Mutating a nanobody against RelE

The target is the addiction module toxin RelE from Candidatus Staskawiczbacteria.

Target sequence: MKILFNKRFDKTFKKMPLKLRIKFYQQIELFQENPTNQQLNNHALSGQYFGYRSIDVSGDVRAIFKETDINTVRFMDIGTHSQLYG

Starting nanobody, numbered sequentially along the chain: QVQLQESGGGTVQPGGSLKLSCSAAPESTVFILVMGWFRQAPGQEREFVAGIRLGYGRTYYADSVKGRFTISRDNAMNAVYLQMNSVKAEDTAVYYCAAAEAVSGRRTPEDYDYWGQGTQVTVSS

Predicted complex (target, then binder):
């Protein structure tokens, strides 16, 4: 599976504490092995976020992505629930 | 693109120790998930030495170095290290750092996306 990151994700990610960045690397390792791993809580979003999916990173922190084709995903943003949805 | 830079190569006596370092200069759009070491002696194919997954830190070793070499990482520095202990003459080679964006397959050169320029390790008395 090919995983891409948009520029907004990269900007936000660079500013996150090291502990959260390491946790994201761990979640991406699980994602590449099996995107349905229960530890990811990978699920579709609805309403204004229709067409996007979410995985958990740590605590209230989520990473938002979309599927661009059958073997490619693009991570769009990362943040707490309020940072992403509020 | 990822730029890999090795250091720490040199001459070491049989039974001695040497520590190699490799750092990745991160590009903002590229995530490196695996780093590893390969080596190549004159007239030989490039062979796998050790690898590490940067998420959970799972390590992999060639049988020929298992128990003597240890790969480790520094996630803050995007760096990996190869601690070479109990070195033998057969460990003489150019050592290459390698990096991959995906976690599947990790023991062949074709599994890796980026390569360093190499650092010489010579085991001699």
């Amino acid at each position: 599976m090919k995983i891409l990151f948009n520029k907004r994700f990269d900007k936000t990610f660079k500013k996150m504490p090291l502990k959260l960045r390491i946790k994201f690397y761990q979640q991406i390792e699980l994602f590449q092995e099996n995107p349905t791993n229960q530890q990811l809580n990978n699920h579709a979003l609805s309403g204004q976020y229709f067409g996007y999916r979410s995985i958990d990173v740590s605590g209230d922190v989520r990473a938002i992505f979309k599927e661009t084709d059958i073997n490619t995903v693009r991570f769009m943003d990362i943040g707490t629930h309020s940072q992403l949805y509020g | 693109q990822v730029q890999l830079q090795e250091s720490g190569g040199g001459t070491v006596q049989p039974g001695g120790s040497l520590k190699l370092s490799c750092s990745a200069a991160p590009e903002s759009t590229v995530f490196i998930l695996v780093m590893g070491w390969f080596r190549q002696a004159p007239g030989q194919e490039r062979e796998f030495v050790a690898g590490i997954r940067l998420g959970y830190g799972r390590t992999y070793y060639a049988d020929s170095v298992k128990g003597r070499f240890t790969i480790s990482r520094d996630n803050a520095m995007n760096a990996v290290y190869l601690q070479m202990n109990s070195v033998k003459a057969e460990d003489t080679a150019v050592y290459y750092c390698a990096a991959a964006e995906a976690v599947s397959g990790r023991r062949t050169p074709e599994d890796y996306d980026y390569w360093g320029q190499g650092t010489q390790v010579t085991v001699s008395s």

All structures and effects on binding described here are computed predictions, not laboratory measurements.

The binder's Phe31 rests against the target's Phe5, Phe13, Phe24 and Tyr25, and its Val103 contacts target Gln32. Is a mutant with Phe31Tyr and Val103Pro expected to keep, gain or lose binding?

Result: Likely to lose binding, so the starting sequence remains the working design. The mutant cannot be placed reliably. A hydroxyl may suit the oily aromatic patch poorly, or proline may disturb the backbone hydrogen bond to Gln32.

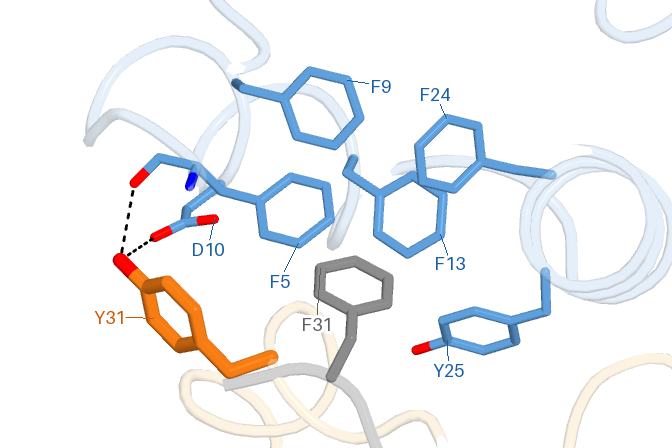
Phe31Tyr, with the old side chain gray, the new one orange, and target residues including Phe5, Phe13, Phe24 and Tyr25 blue. These views use one predicted model apiece and draw its polar contacts as dashes; the discussion ignores those that don't recur across predictions.

Binder Phe31 occupies that aromatic patch, while Ala102 grazes target Gln32. Hypothetically, would Phe31Val with Ala102Tyr make binding worse or better?

Result: Worse, by prediction, with no dependable placement. Valine may be too short for the patch, or tyrosine too bulky at 102.

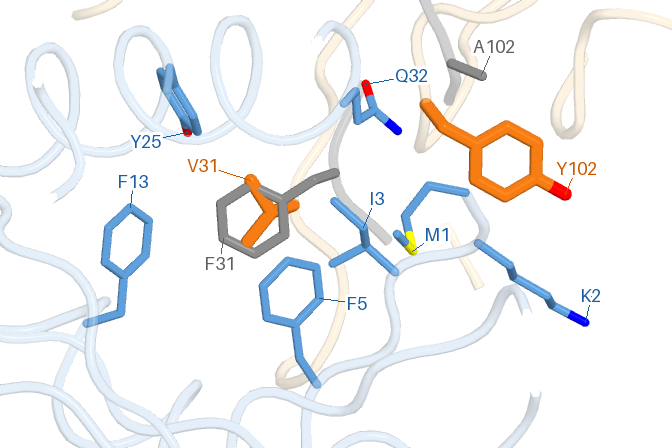
Phe31Val and Ala102Tyr near target Phe5, Phe13, Tyr25 and Gln32.

Binder Tyr56 lies against target Gln26 and Leu30, with a backbone hydrogen bond to Glu29. Is Tyr56Met an upgrade?

Result: No, a predicted downgrade. The binder's position becomes uncertain, so contacts cannot explain the loss.

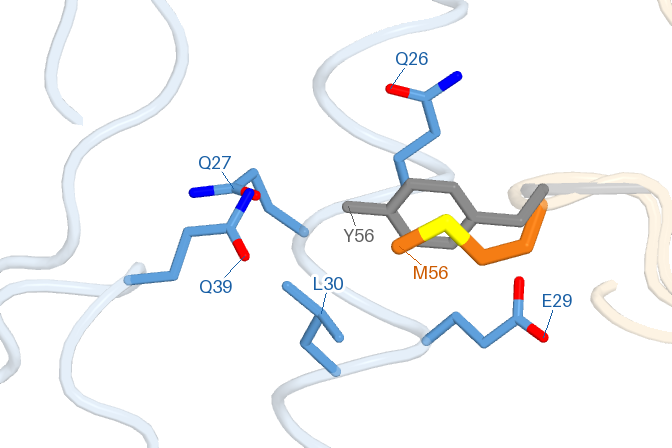
Tyr56Met near target Gln26, Glu29 and Leu30.

Phe31Met and Tyr56Ser replace the binder's rings at the aromatic patch and beside target Gln26 and Leu30. Should this mutant keep, gain or lose binding?

Result: Likely to gain binding, and it becomes the working design. Met31 meets the same aromatics, plausibly because its flexible, nonpolar chain fits among them. Ser56 gives up the ring's packing but adds a hydrogen bond to target Glu29, which gains contact with binder Val103 and loses its salt bridge to binder Arg53. Neither mutation can be credited alone.

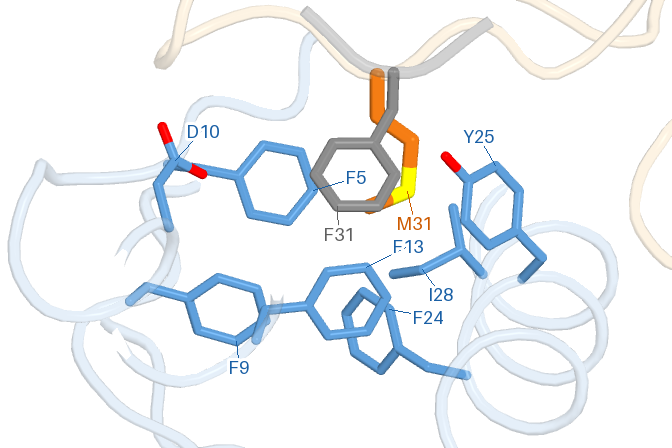
Phe31Met among target Phe5, Phe13, Phe24 and Tyr25.

Binder Ser28 touches target Asp10, while Val103 meets target Glu29 and has a backbone hydrogen bond to Gln32. Would Ser28Arg with Val103Asn make binding worse or better?

Result: Far worse in the prediction, with no trustworthy arrangement. Arginine might crowd its site despite complementing the charge of Asp10, or polar asparagine might replace valine's packing poorly.

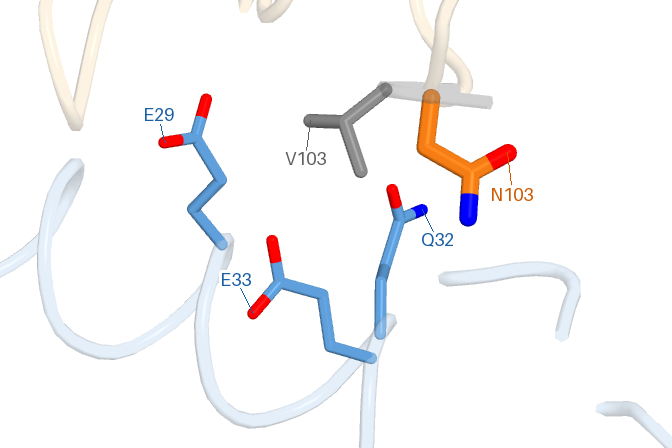
Val103Asn near target Glu29, Gln32 and Glu33.

Binder Ser28 adjoins target Asp10, and Leu33 nestles against target Tyr25, Ile28 and Gln32. Is Ser28Gly with Leu33His an upgrade?

Result: No, a large predicted downgrade, and the fit is unresolved. Histidine's polar ring probably suits this largely nonpolar spot badly, though glycine could also loosen the loop.

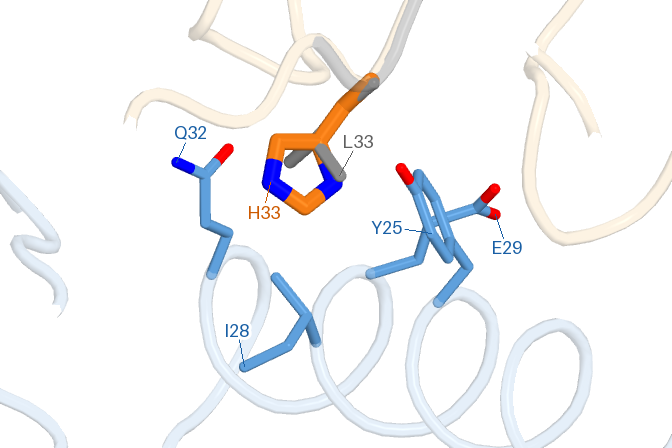
Leu33His, overlaid on the earlier design's pose, near target Tyr25, Ile28 and Gln32.

Binder Ile32 only brushes target Tyr25, and Ser56 hydrogen-bonds to target Glu29. Is Ile32Val with Ser56Tyr expected to keep, gain or lose binding?

Result: Likely to lose binding. Val32 still brushes Tyr25, Tyr56 lies against target Gln26, Glu29 and Leu30, and binder Arg53 recovers its salt bridge. Serine's extra hydrogen bond may be worth more than these contacts, or shortening residue 32 may carry its own cost.

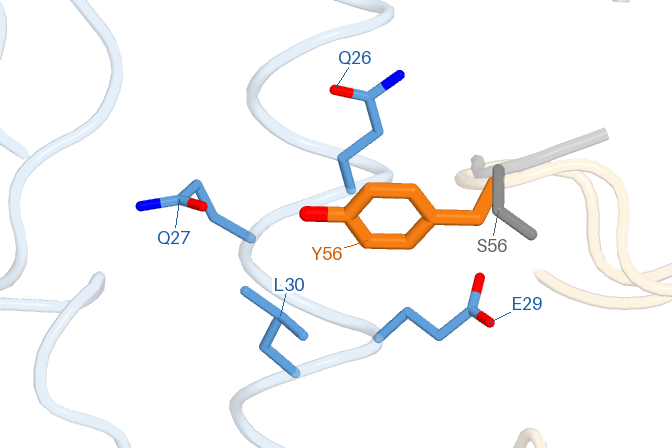
Ser56Tyr near target Gln26, Glu29 and Leu30.

Binder Leu33 covers target Tyr25, Ile28 and Gln32. Hypothetically, would Leu33Ser alone make binding worse or better?

Result: Far worse, as modelled, with no convincing placement. This mutant isolates the leucine's importance: serine is probably too small and polar to shield that surface from water.

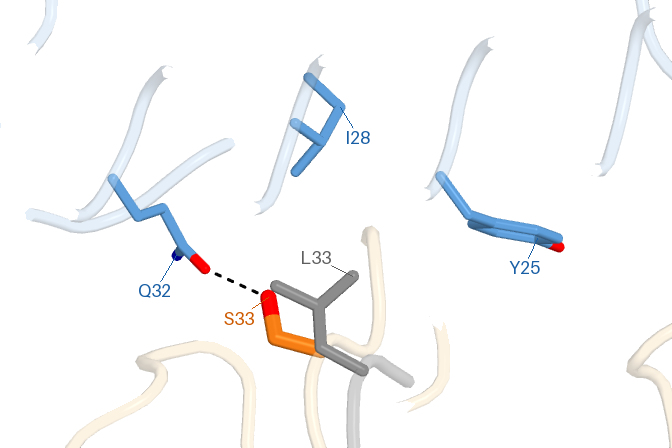
Leu33Ser near target Tyr25, Ile28 and Gln32.

Binder Met31 sits in the aromatic patch, and Gly55 makes backbone hydrogen bonds to target Gln26 and Glu29. Is Met31Pro with Gly55Pro an upgrade?

Result: No, a steep computed downgrade that leaves the complex uncertain. Proline restricts the backbone and lacks an amide hydrogen, so it could distort either loop.

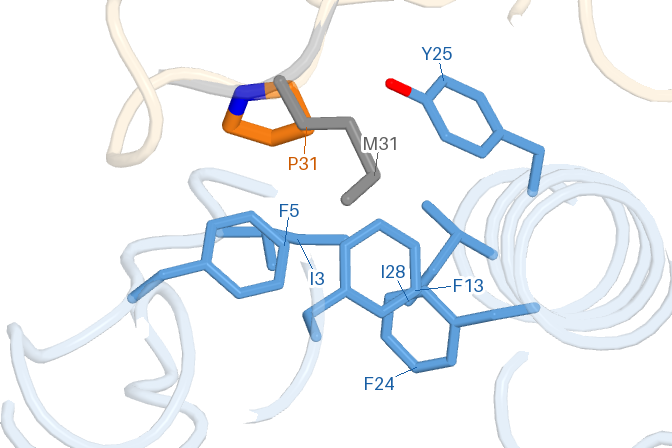
Met31Pro, overlaid on the earlier design's pose, near target Phe5, Phe13, Phe24 and Tyr25.

Binder Ser28 contacts target Asp10, and Ile32 skims target Tyr25. Should Ser28His with Ile32Met keep, gain or lose binding?

Result: Likely to lose a great deal. No reliable arrangement emerges, and the modest original contacts do not explain so large a drop.

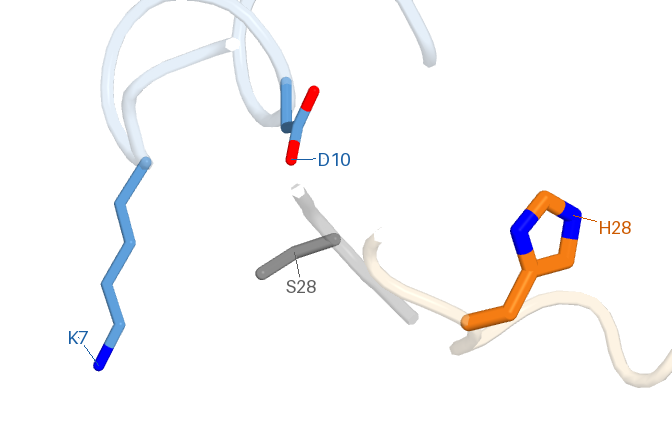
Ser28His, overlaid on the earlier design's pose, near target Lys7 and Asp10.

Binder Thr29 lightly touches target Leu4, Phe5 and Asp10, while Ser56 hydrogen-bonds to target Glu29. Would Thr29Pro with Ser56Arg make binding worse or better?

Result: Predicted to be far worse, with the placement in doubt. Proline may bend the loop unfavorably, or arginine may be too long to reproduce serine's bond.

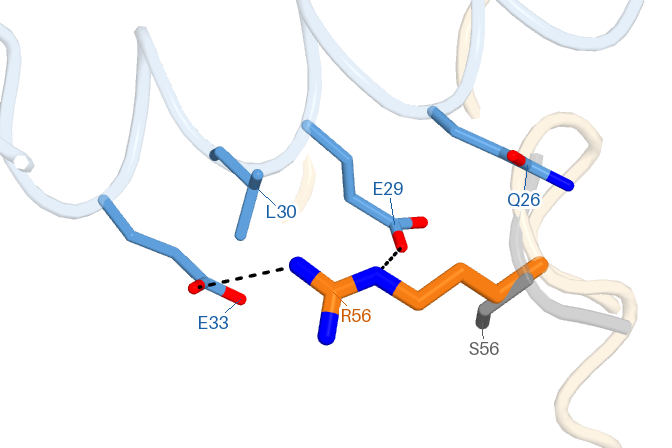
Ser56Arg near target Gln26, Glu29, Leu30 and Glu33.

Binder Ala102 makes only glancing contact with target Gln32. Is Ala102Val an upgrade?

Result: No, a modelled downgrade. Valine engages Gln32 no more closely, and binder Leu33 loses its contact with that residue, suggesting that the added bulk disturbs neighboring packing.

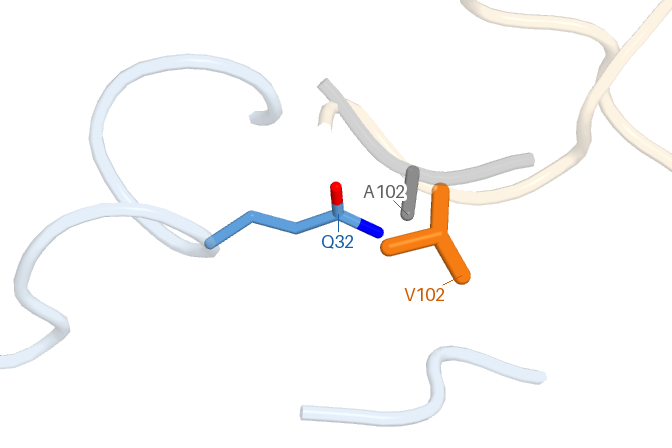
Ala102Val beside target Gln32.

Binder Ser28 meets target Asp10, and Leu33 leans on target Tyr25, Ile28 and Gln32. Is Ser28Gly with Leu33Pro expected to keep, gain or lose binding?

Result: Likely to lose heavily, and no clear fit is found. Glycine may contribute, but the loss agrees with the other replacements of Leu33.

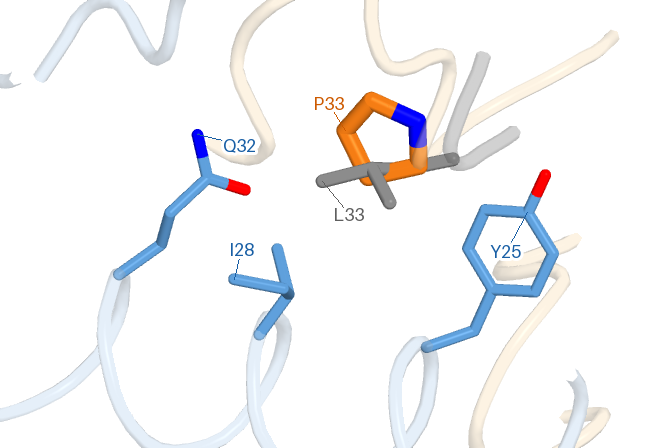
Leu33Pro near target Tyr25, Ile28 and Gln32.

Binder Thr29 grazes target Leu4, Phe5 and Asp10, and Glu101 has a backbone hydrogen bond to target Gln32. Hypothetically, would Thr29Phe with Glu101Tyr make binding worse or better?

Result: Better, by prediction, and both join the working design. Phe29 contacts target Phe5, Asn6, Lys7 and Asp10. Tyr101 keeps the Gln32 bond and reaches target Met1 and Lys2. Backbone-to-backbone hydrogen bonds now link binder Phe29 to target Phe5 and binder Met31 to target Ile3, while binder Val30 settles against target Leu4.

The loop appears to pair with the edge of a target strand. That may outweigh the packing lost between binder Ser28, Met31 and Arg53 and target Asp10, Phe13 and Glu29, respectively.

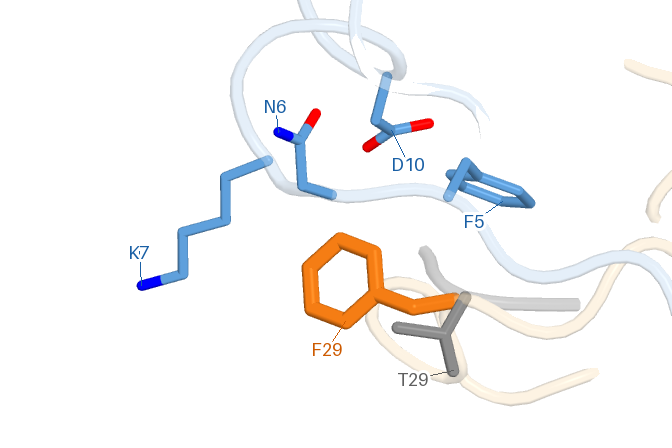
Thr29Phe near target Phe5, Asn6, Lys7 and Asp10.

Binder Phe29 now lies across target Phe5, Asn6, Lys7 and Asp10, its backbone bonded to that of Phe5. Is Phe29Gly an upgrade?

Result: Yes, a predicted upgrade, and Gly29 enters the working design. The ring's contacts vanish but the backbone bond survives. The main chain seems to be what matters here, and glycine's freedom may let it pair with less strain.

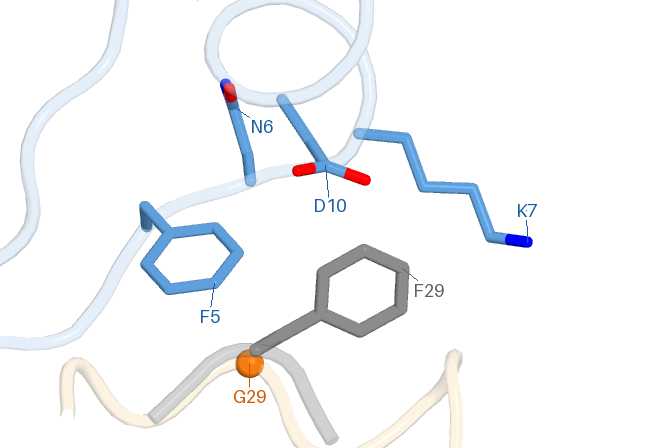
Phe29Gly near target Phe5, Asn6, Lys7 and Asp10.

Binder Met31 touches target Ile3, Phe5, Phe24, Tyr25 and Ile28, while Ile32 skims target Tyr25. Should Met31Ile with Ile32Val keep, gain or lose binding?

Result: Likely to lose much of it. Ile31 retains the backbone bond to Ile3 and most of the packing but no longer reaches target Ile28, and Val32 still skims Tyr25. Branching near the backbone may fit poorly at 31, although Ile32Val also appears in an earlier losing mutant.

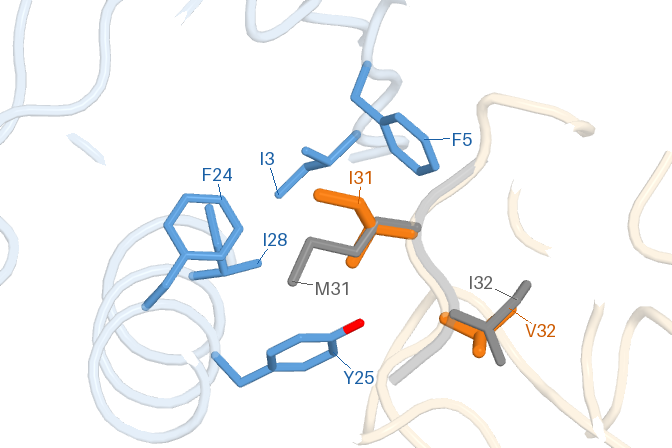
Met31Ile and Ile32Val near target Ile3, Phe5, Phe24, Tyr25 and Ile28.

Binder Tyr101 rests on target Met1 and Lys2, with a backbone hydrogen bond to Gln32. Would Tyr101Arg make binding worse or better?

Result: Far worse, as computed, so tyrosine stays. Arginine keeps the Gln32 bond but loses the packing, and the binder shifts. Its Gly29 unpairs from target Phe5, and its Val30 leaves target Lys2 and Leu4. New hydrogen bonds from binder Ser28 and Gly29 to target Asp10, and contact between binder Met31 and target Phe13, do not compensate. The ring probably helps hold the strand pairing in place, whereas arginine may be repelled by Lys2.

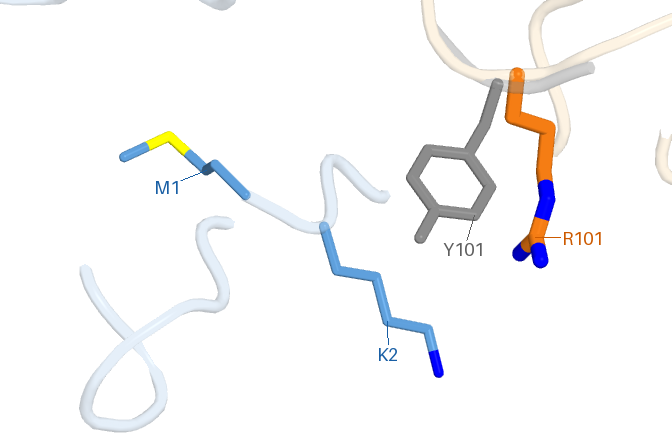
Tyr101Arg near target Met1 and Lys2.

The best design overall carries Thr29Gly, Phe31Met, Tyr56Ser and Glu101Tyr. It is predicted to bind far better than the start, with moderate confidence in its modelled interface.

Final sequence: QVQLQESGGGTVQPGGSLKLSCSAAPESGVMILVMGWFRQAPGQEREFVAGIRLGSGRTYYADSVKGRFTISRDNAMNAVYLQMNSVKAEDTAVYYCAAAYAVSGRRTPEDYDYWGQGTQVTVSS

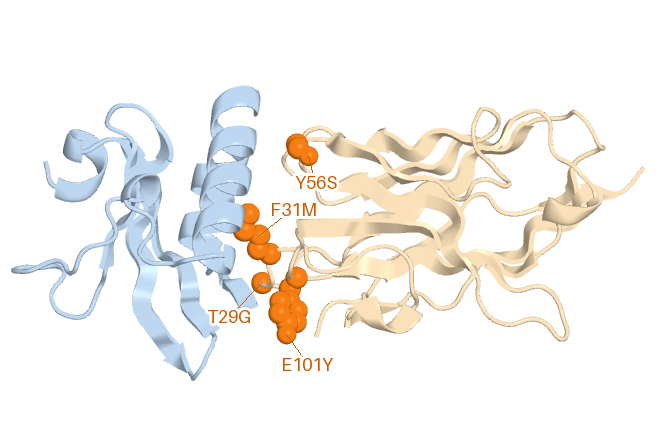
The whole final complex, with the target pale blue, the binder pale orange and side chains that differ from the start as orange spheres.

What does this target want from a binder? The predictions favor a first binding loop that pairs with the backbone of target Ile3 and Phe5. On the binder, that goes with glycine at 29, valine at 30 against target Lys2 and Leu4, and flexible, nonpolar methionine at 31 in the aromatic patch. Single mutations support leucine at 33, over target Tyr25 and Ile28, and tyrosine at 101, against target Met1 and Lys2.

Around this core, binder Arg53 forms a salt bridge with target Glu29, which binder Val103 also touches. The binder's Leu54 and framework Met77 meet target Tyr25, and its Asn75 meets target Leu18 and Arg21, though none of these is tested alone. The predictions also favor small alanine at 102 and, less certainly, serine at 56, which is not among the final design's main contacts.

They disfavor polar residues at 33, arginine at 101 and extra bulk at 102. Mutants that introduce proline or alter binder Ser28 or Ile32 also fare poorly, though always with a second mutation present. Added contacts alone do not ensure better predicted binding.